# Designing a minibinder against a Terrabacteria N-acetyltransferase

Target sequence: MNEIIALQKYENEAQLAKELIRGFWLAHGDYVITDEEAAENLAAWTDKGHVFYFILKEEIPIGFVHLGSRGAEVDWIEDLFVLPEYQGNGYGSHAIALVEAR

Starting binder: MRRRVNFSLLFFLDGDSYLRIFFDSGLKVRFVIGDADDALKPSSEFKPSDFPPFELTPEELDELGKFLKEEEPPNYQLFQEVLDYYKKKLQ

Modelled complex:
Amino acid sequence: MNEIIALQKYENEAQLAKELIRGFWLAHGDYVITDEEAAENLAAWTDKGHVFYFILKEEIPIGFVHLGSRGAEVDWIEDLFVLPEYQGNGYGSHAIALVEAR
Amino acid sequence: MRRRVNFSLLFFLDGDSYLRIFFDSGLKVRFVIGDADDALKPSSEFKPSDFPPFELTPEELDELGKFLKEEEPPNYQLFQEVLDYYKKKLQ
């Protein structure tokens, strides 16, 4: 499989991250969240014990993966999202494989 | 960190509840059902270990995949990719 998918850890790209988070909630049942709600999600998903990665296809952000511990000894993929126009291409499973190989 | 990565999927069942399914790498499965209004809020106190696990057979995974395909919820293609990934990993 080609290596066009990469993970990039969130640092300070808050607007991009919130746009993807809003997309995630829309895709999960047409939930429209406010900017404040998206910011609260992002803060929680980047707090101690959590990691937010952008999924990049040839350096274009197409989604994210959010890892947390939920009190377990191993990381959990708590949330995974790929923009609808990129779904069906194996990019989500590649992102999972990259997380597991870390 | 050692490790294996465990995974969860979130589904909205109707206008007032959601289902979250947790997978550990051995396909032991835990189910959580909650109020849809709570799905948007962080739940830092929730632990997958608080719920009894199930071990799904390959046939049960196929049935879940068929259900998702028939219902075609938003994101079903992503969910199918995840199920296929874990199904192959057990082979």

The target site comprised a strand (Val74 to Val82), an aromatic patch (Trp25, His28, Tyr31) and a helix (Gly92 to Glu100). All structures and all gains and losses here were computed, not measured. Every change was to the binder.

## The second helix and nearby loops

Leucine in place of Phe23, with aspartate in place of Glu81, was predicted to impair binding. No reliable pose emerged. Phe23 had only grazed target Trp76, whereas Glu81 had hydrogen-bonded to the target backbone from Gly88 to Ser93, but neither change was tested alone.

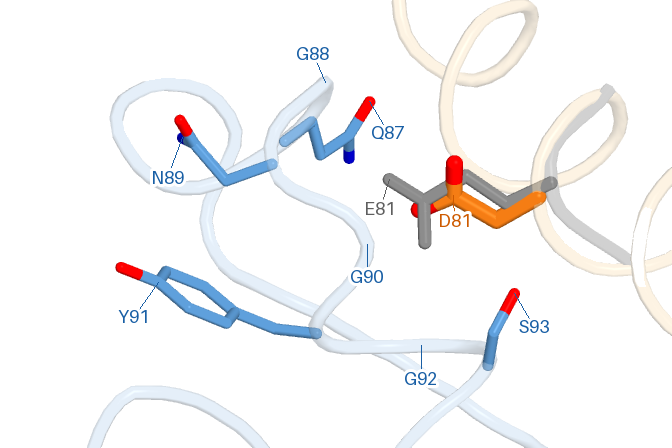
Aspartate in place of Glu81 near target Gly88 to Ser93, with the old side chain gray, the new orange and the target blue. These views use one predicted model apiece and draw its polar contacts as dashes; the text follows the consensus of the predictions, so the two can differ.

Binding-wise, the mutant with valine in place of Ser8, aspartate in place of Asn75 and threonine in place of Lys89 was predicted to be impaired. Its pose was uncertain. The original residues had hydrogen-bonded to the target's strand, His28 and Gln87, and formed a salt bridge with its Glu100.

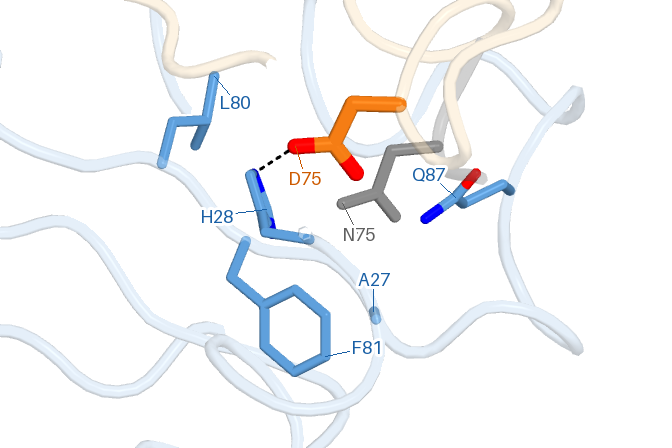
Aspartate in place of Asn75, beside target His28 and Gln87.

With phenylalanine in place of Tyr18, glutamate in place of Asp24, arginine in place of Ala36 and glutamine in place of Leu40, modelled engagement was enhanced. The longer Glu24 reached target Trp76, and Arg36 hydrogen-bonded to the target's Gly29 backbone. Gln40 stayed against target Trp25 and Tyr31 while adding a hydrogen bond to Asn41. Phe18 made no steady contact. This mutant became the current lead.

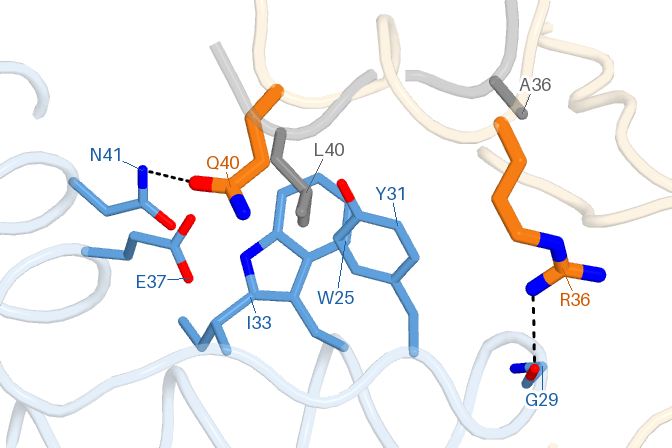
Glutamine in place of Leu40 and arginine in place of Ala36, around target Trp25, Tyr31 and Asn41.

Tyrosine in place of Arg4, histidine in place of Phe46 and arginine in place of Glu81 meant a large predicted loss in complex formation. No dependable pose was found. Glu81 had faced the start of the target helix, where exposed backbone amides generally favor an acid, so reversing its charge plausibly hurt.

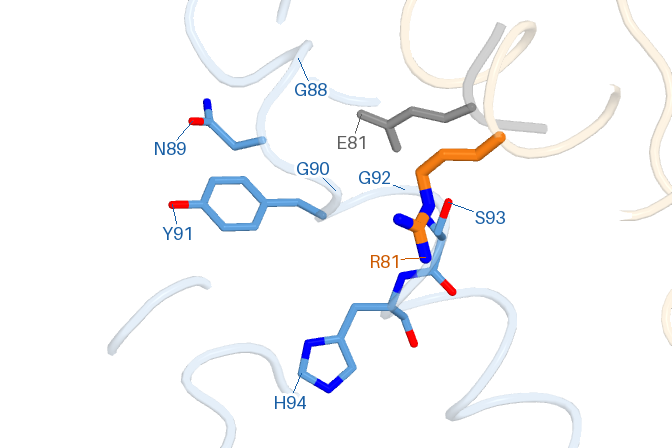
Arginine in place of Glu81, laid onto the earlier pose near target Gly88 to Ser93.

After glutamine in place of Leu10, leucine in place of Phe12 and phenylalanine in place of Leu78, predicted affinity was much lower. The complex could not be modelled confidently. Leu10 and Phe12 had covered target Trp25 and His28, and Leu78 had nestled against target Leu80 to Val82, so two hydrophobic contacts were disturbed at once.

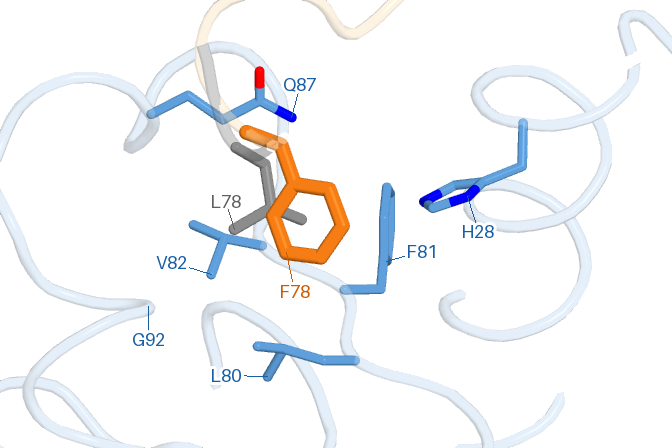
Phenylalanine in place of Leu78, near target Leu80, Phe81 and Val82.

Glycine in place of Met1, leucine in place of Pro48 and methionine in place of Asn75 were predicted to improve binding. Met75 traded hydrogen bonds with target His28 and Gln87 for packing against Ala27, His28 and Phe81, a surface that may suit a flexible nonpolar chain. Leu48 kept proline's partners, target Arg70 and Trp76, and Gly1 brushed target Arg102. All three were carried forward in the current lead.

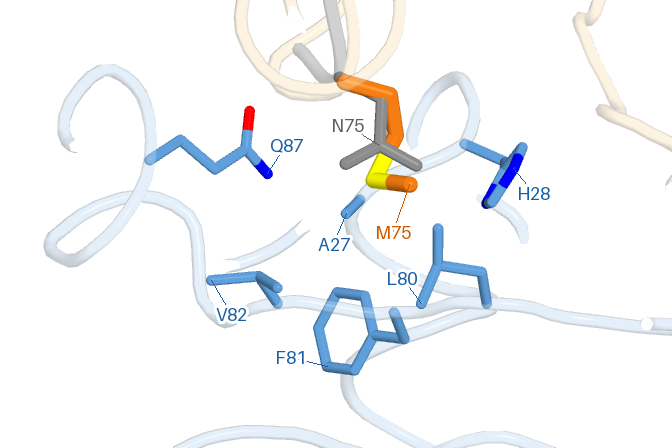
Methionine in place of Asn75, among target Ala27, His28 and Phe81.

Binding-wise, the mutant with methionine in place of Arg36 and alanine in place of both Ser44 and Glu81 was predicted to be severely impaired. Ala44 met target Ser69, but Met36 lost steady contact and Ala81 could not replace glutamate's hydrogen bonds. The pose shifted, breaking binder Ser8's bonds to the target strand.

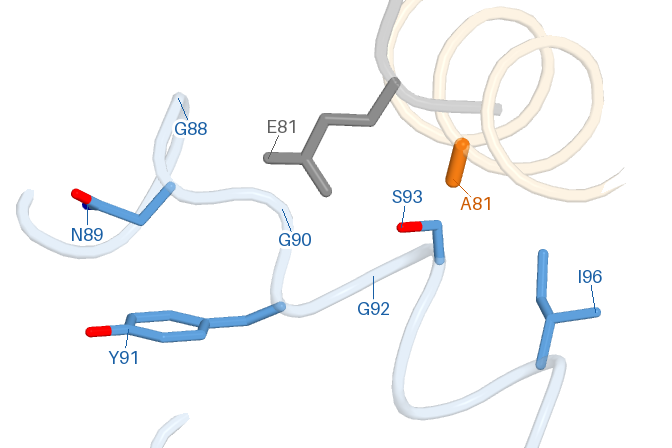
Alanine in place of Glu81, near target Gly92 and Ser93.

## The aromatic patch and the paired strand

With phenylalanine in place of Gly1, methionine in place of Phe12 and arginine in place of Leu48, engagement was expected to be much weaker. Met12 retained target Trp25 and His28 but lost Tyr31. Arg48 abandoned target Trp76 and Arg70, perhaps repelled by the latter, while Phe1 hardly touched the target.

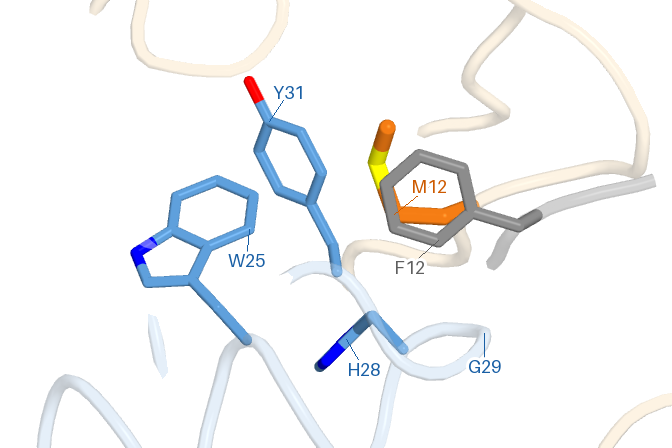
Methionine in place of Phe12, by target Trp25, His28 and Tyr31.

Valine in place of Leu10, lysine in place of Arg20, methionine in place of Phe22 and aspartate in place of Met75 brought a large computed loss. The shorter Val10 no longer packed against the aromatic patch, and Asp75 kept only target His28. Lys20 moved the salt bridge from target Asp79 to Glu78, and Met22 lost target Arg70. Reduced nonpolar packing was a plausible cause.

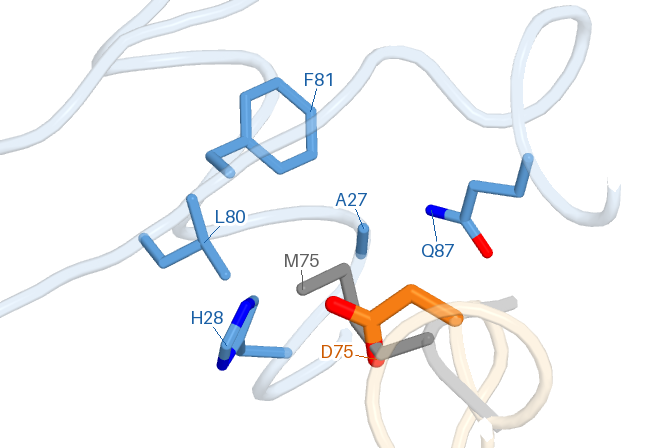
Aspartate in place of Met75, near target Ala27, His28 and Phe81.

After threonine in place of Phe7, tryptophan in place of Ser8 and tyrosine in place of Gln40, predicted affinity was lower. Thr7 still touched target Ile77. Trp8 kept the strand pairing but, lacking serine's hydroxyl, lost the hydrogen bond to the target's Glu78 backbone. Tyr40 retained only Trp25 of glutamine's target partners.

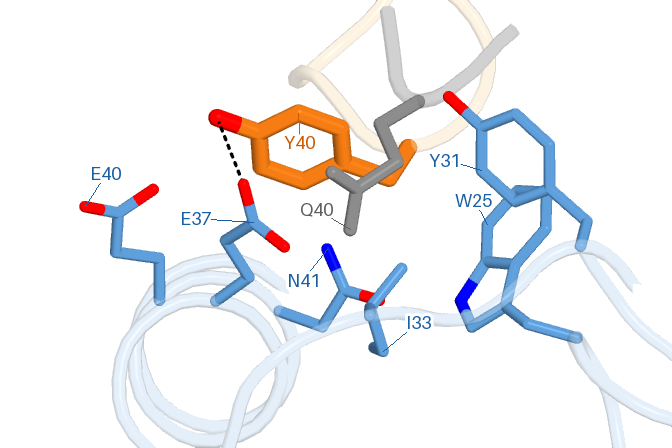
Tyrosine in place of Gln40, near target Trp25, Tyr31 and Ile33.

## The face of the target helix

Proline in place of Val82, isoleucine in place of Tyr85 and tyrosine in place of Lys89 were predicted to impair binding severely. No trustworthy pose remained. Tyr85 had lain along the target helix, and both it and Lys89 had made polar contacts with target Glu100. Proline may also have distorted the binder's helix.

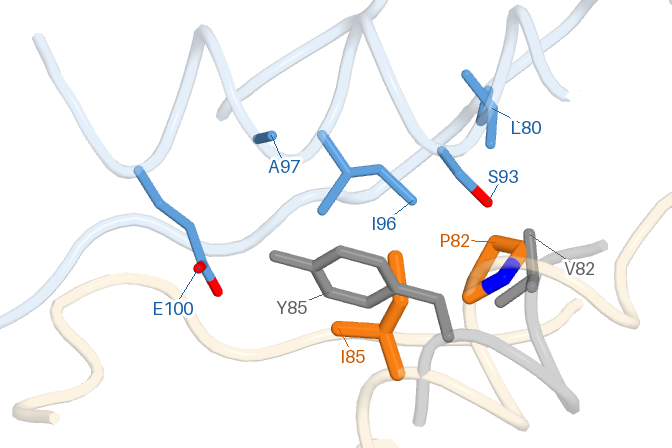
Isoleucine in place of Tyr85 and proline in place of Val82, facing target Ile96 and Glu100.

Binding-wise, the mutant with isoleucine in place of Phe7 and aspartate in place of Glu81 was predicted to be improved. Ile7 touched target Ile96 as well as Ile77, and its branched shape generally suits a strand. Asp81 made fewer hydrogen bonds but kept one to the target's Gly92 backbone. This became the current lead, showing that aspartate, also in the first mutant, could be accommodated in this background.

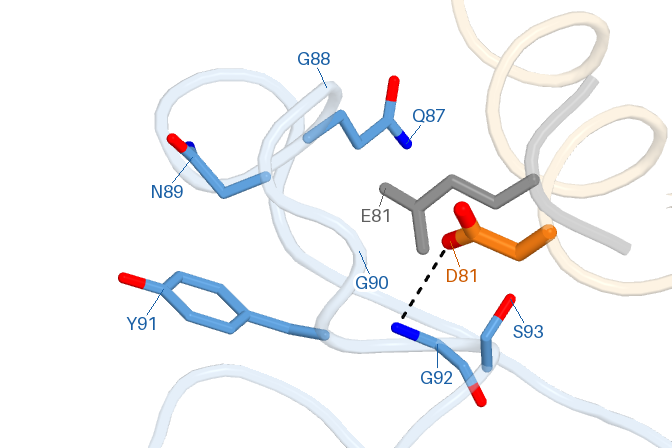
Aspartate in place of Glu81, beside target Gly92 and Ser93.

With methionine in place of Phe23 and isoleucine in place of Val82, modelled engagement was impaired. Met23 skimmed target Trp76 as phenylalanine had, and Ile82 actually packed more closely against target Leu80 and Ile96. These contacts did not explain the loss.

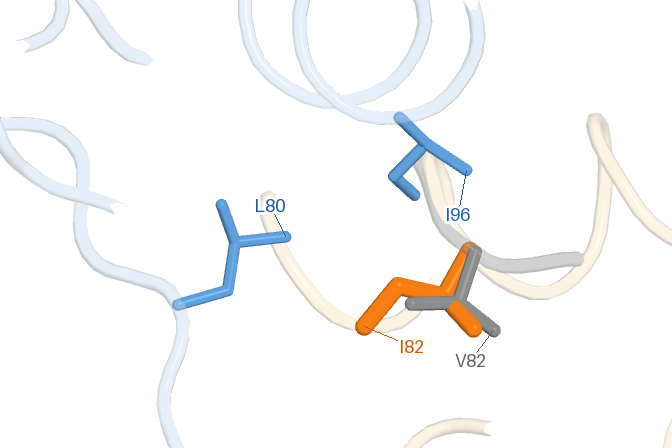
Isoleucine in place of Val82, near target Leu80 and Ile96.

## The strands and the long loop

Arginine in place of Val5, asparagine in place of Arg20, leucine in place of Gln40 and serine in place of Gln77 gave a large predicted loss. The binder adopted a different pose. Arg5 lost valine's seat against target Ile77 and Val99, and Asn20 lost the salt bridge to target Asp79. Leu40 made no steady contact, and Ser77 left target Gln87.

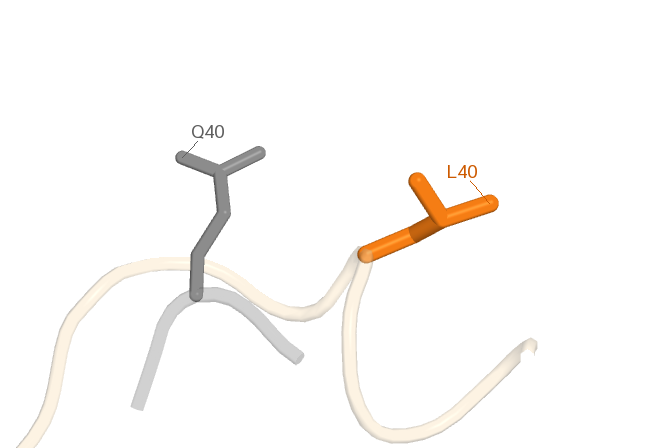
Leucine in place of Gln40, with the old binder laid onto the new pose and no target residue close enough to draw.

After lysine in place of Pro42, valine in place of Ser43 and isoleucine in place of Val82, predicted affinity was higher. Where proline had made no steady contact, Lys42 reached target His50 and hydrogen-bonded to the Ala44 backbone. Val43 gave up serine's bond to target Arg70 but packed against Trp76 and Glu78. Ile82 made only glancing contact, so the loop seemed the likelier source of the gain. All three entered the current lead.

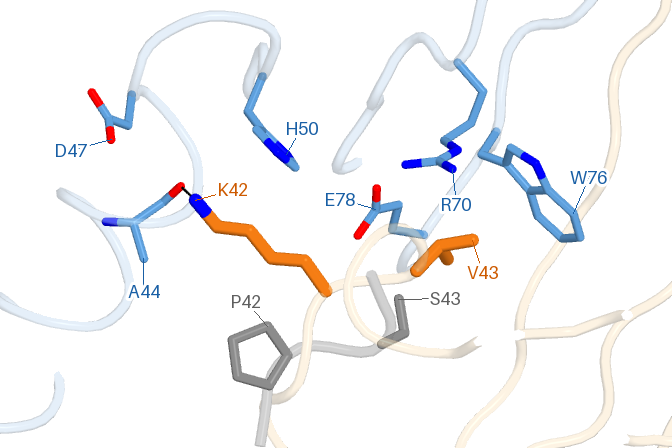
Valine in place of Ser43 and lysine in place of Pro42, near target Ala44, His50, Trp76 and Glu78.

Aspartate in place of both Gly1 and Ser8, valine in place of Phe12 and leucine in place of Ile82 were predicted to impair binding greatly. Asp8 put a negative charge beside target Glu78, Val12 lost the aromatic patch, and the pose shifted. Asp1 and Leu82 made little or no contact, much like their predecessors.

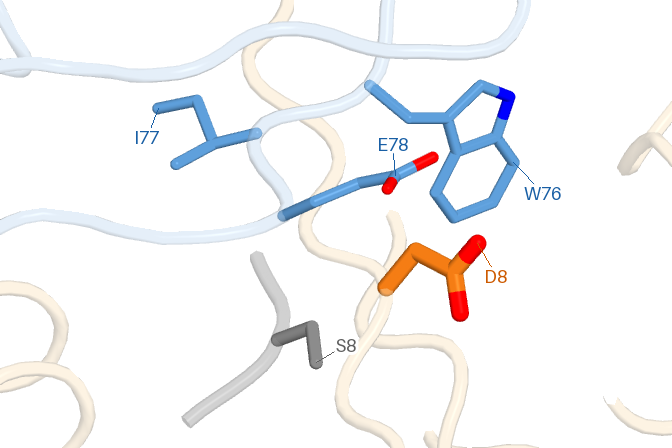
Aspartate in place of Ser8, beside target Trp76, Ile77 and Glu78.

Binding-wise, the mutant with valine in place of Ile7, isoleucine in place of Lys42, methionine in place of Leu48 and serine in place of Ile82 was predicted to be badly impaired. The smaller Val7 and Ser82 both lost target Ile96. Met48 held on to target Trp76, but Ile42 lost steady contact and its binder neighbor Val43 left the target strand.

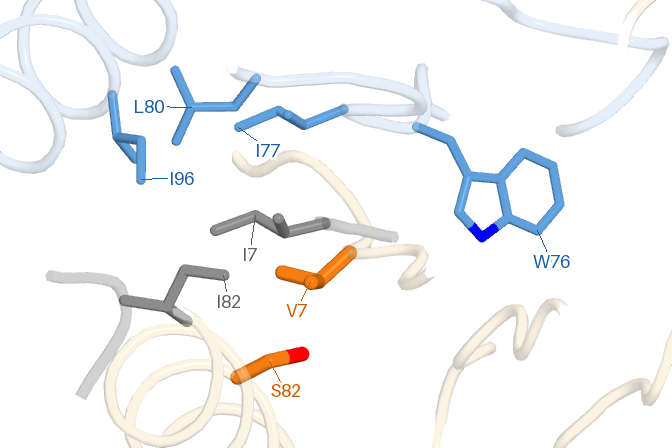
Valine in place of Ile7 and serine in place of Ile82, near target Ile77, Leu80 and Ile96.

With proline in place of Phe12, leucine in place of Phe23 and valine in place of Leu68, engagement was expected to be far weaker. Pro12 touched target His28 and Gly29 but lost Trp25 and Tyr31, and binder Arg20 lost its salt bridge. Leu23 and Val68 made no steady contact, so any effect of theirs was presumably indirect.

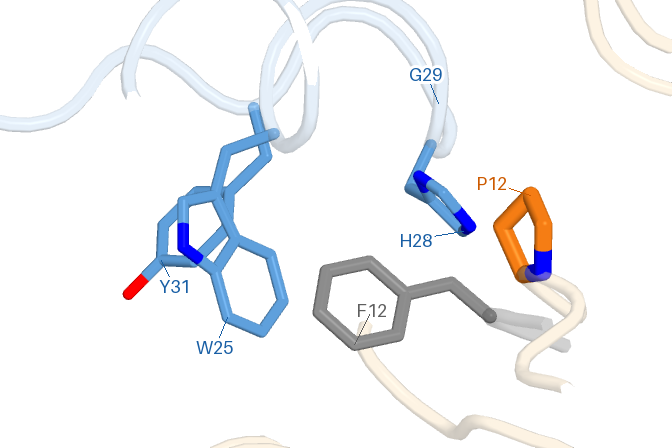
Proline in place of Phe12, by target Trp25, His28 and Tyr31.

## What the target asks of a binder

The best design was the mutant that introduced Lys42, Val43 and Ile82, predicted to bind far better than the start, with a confidently modelled interface.

Final binder: GRRRVNISLLFFLDGDSFLRIFFESGLKVRFVIGDRDDAQKKVSEFKLSDFPPFELTPEELDELGKFLKEEEPPMYQLFQDILDYYKKKLQ

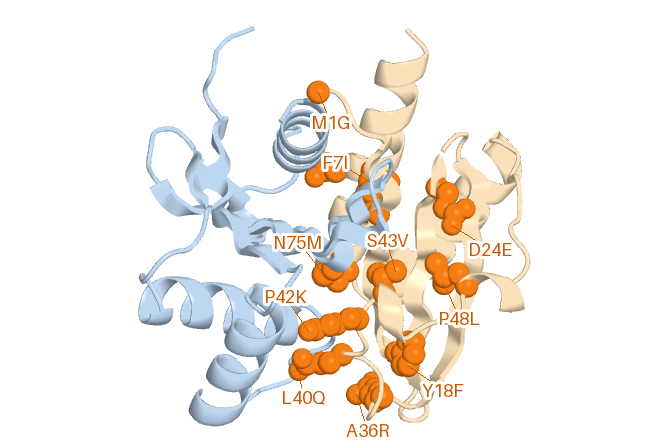
The final complex, with the target pale blue, the binder pale orange and side chains that differ from the start as orange spheres.

Changes always came in groups, so individual preferences remained inferences. The predictions favored a binder strand, Arg4 to Ser8, paired with the target's strand, with branched hydrophobic residues at binder positions 5 and 7 and a small hydroxyl at 8. Binder Leu10 and Phe12 covered the aromatic patch, Phe22, Val43 and Leu48 packed around target Trp76, and Arg20 paired with target Asp79.

In the binder's long loop, they favored the polar reach of Gln40 and Lys42. Along its second helix, they favored nonpolar Met75 and Leu78, an acid at 81 facing the start of the target helix, and Tyr85 and Lys89 meeting target Glu100.

They argued against shrinking the hydrophobic residues at binder positions 10 and 12, placing aspartate at 8 or 75, placing arginine at 5 or 48, and removing the acid at 81. Every mutant that replaced Phe23 also fared worse, although that residue hardly met the target.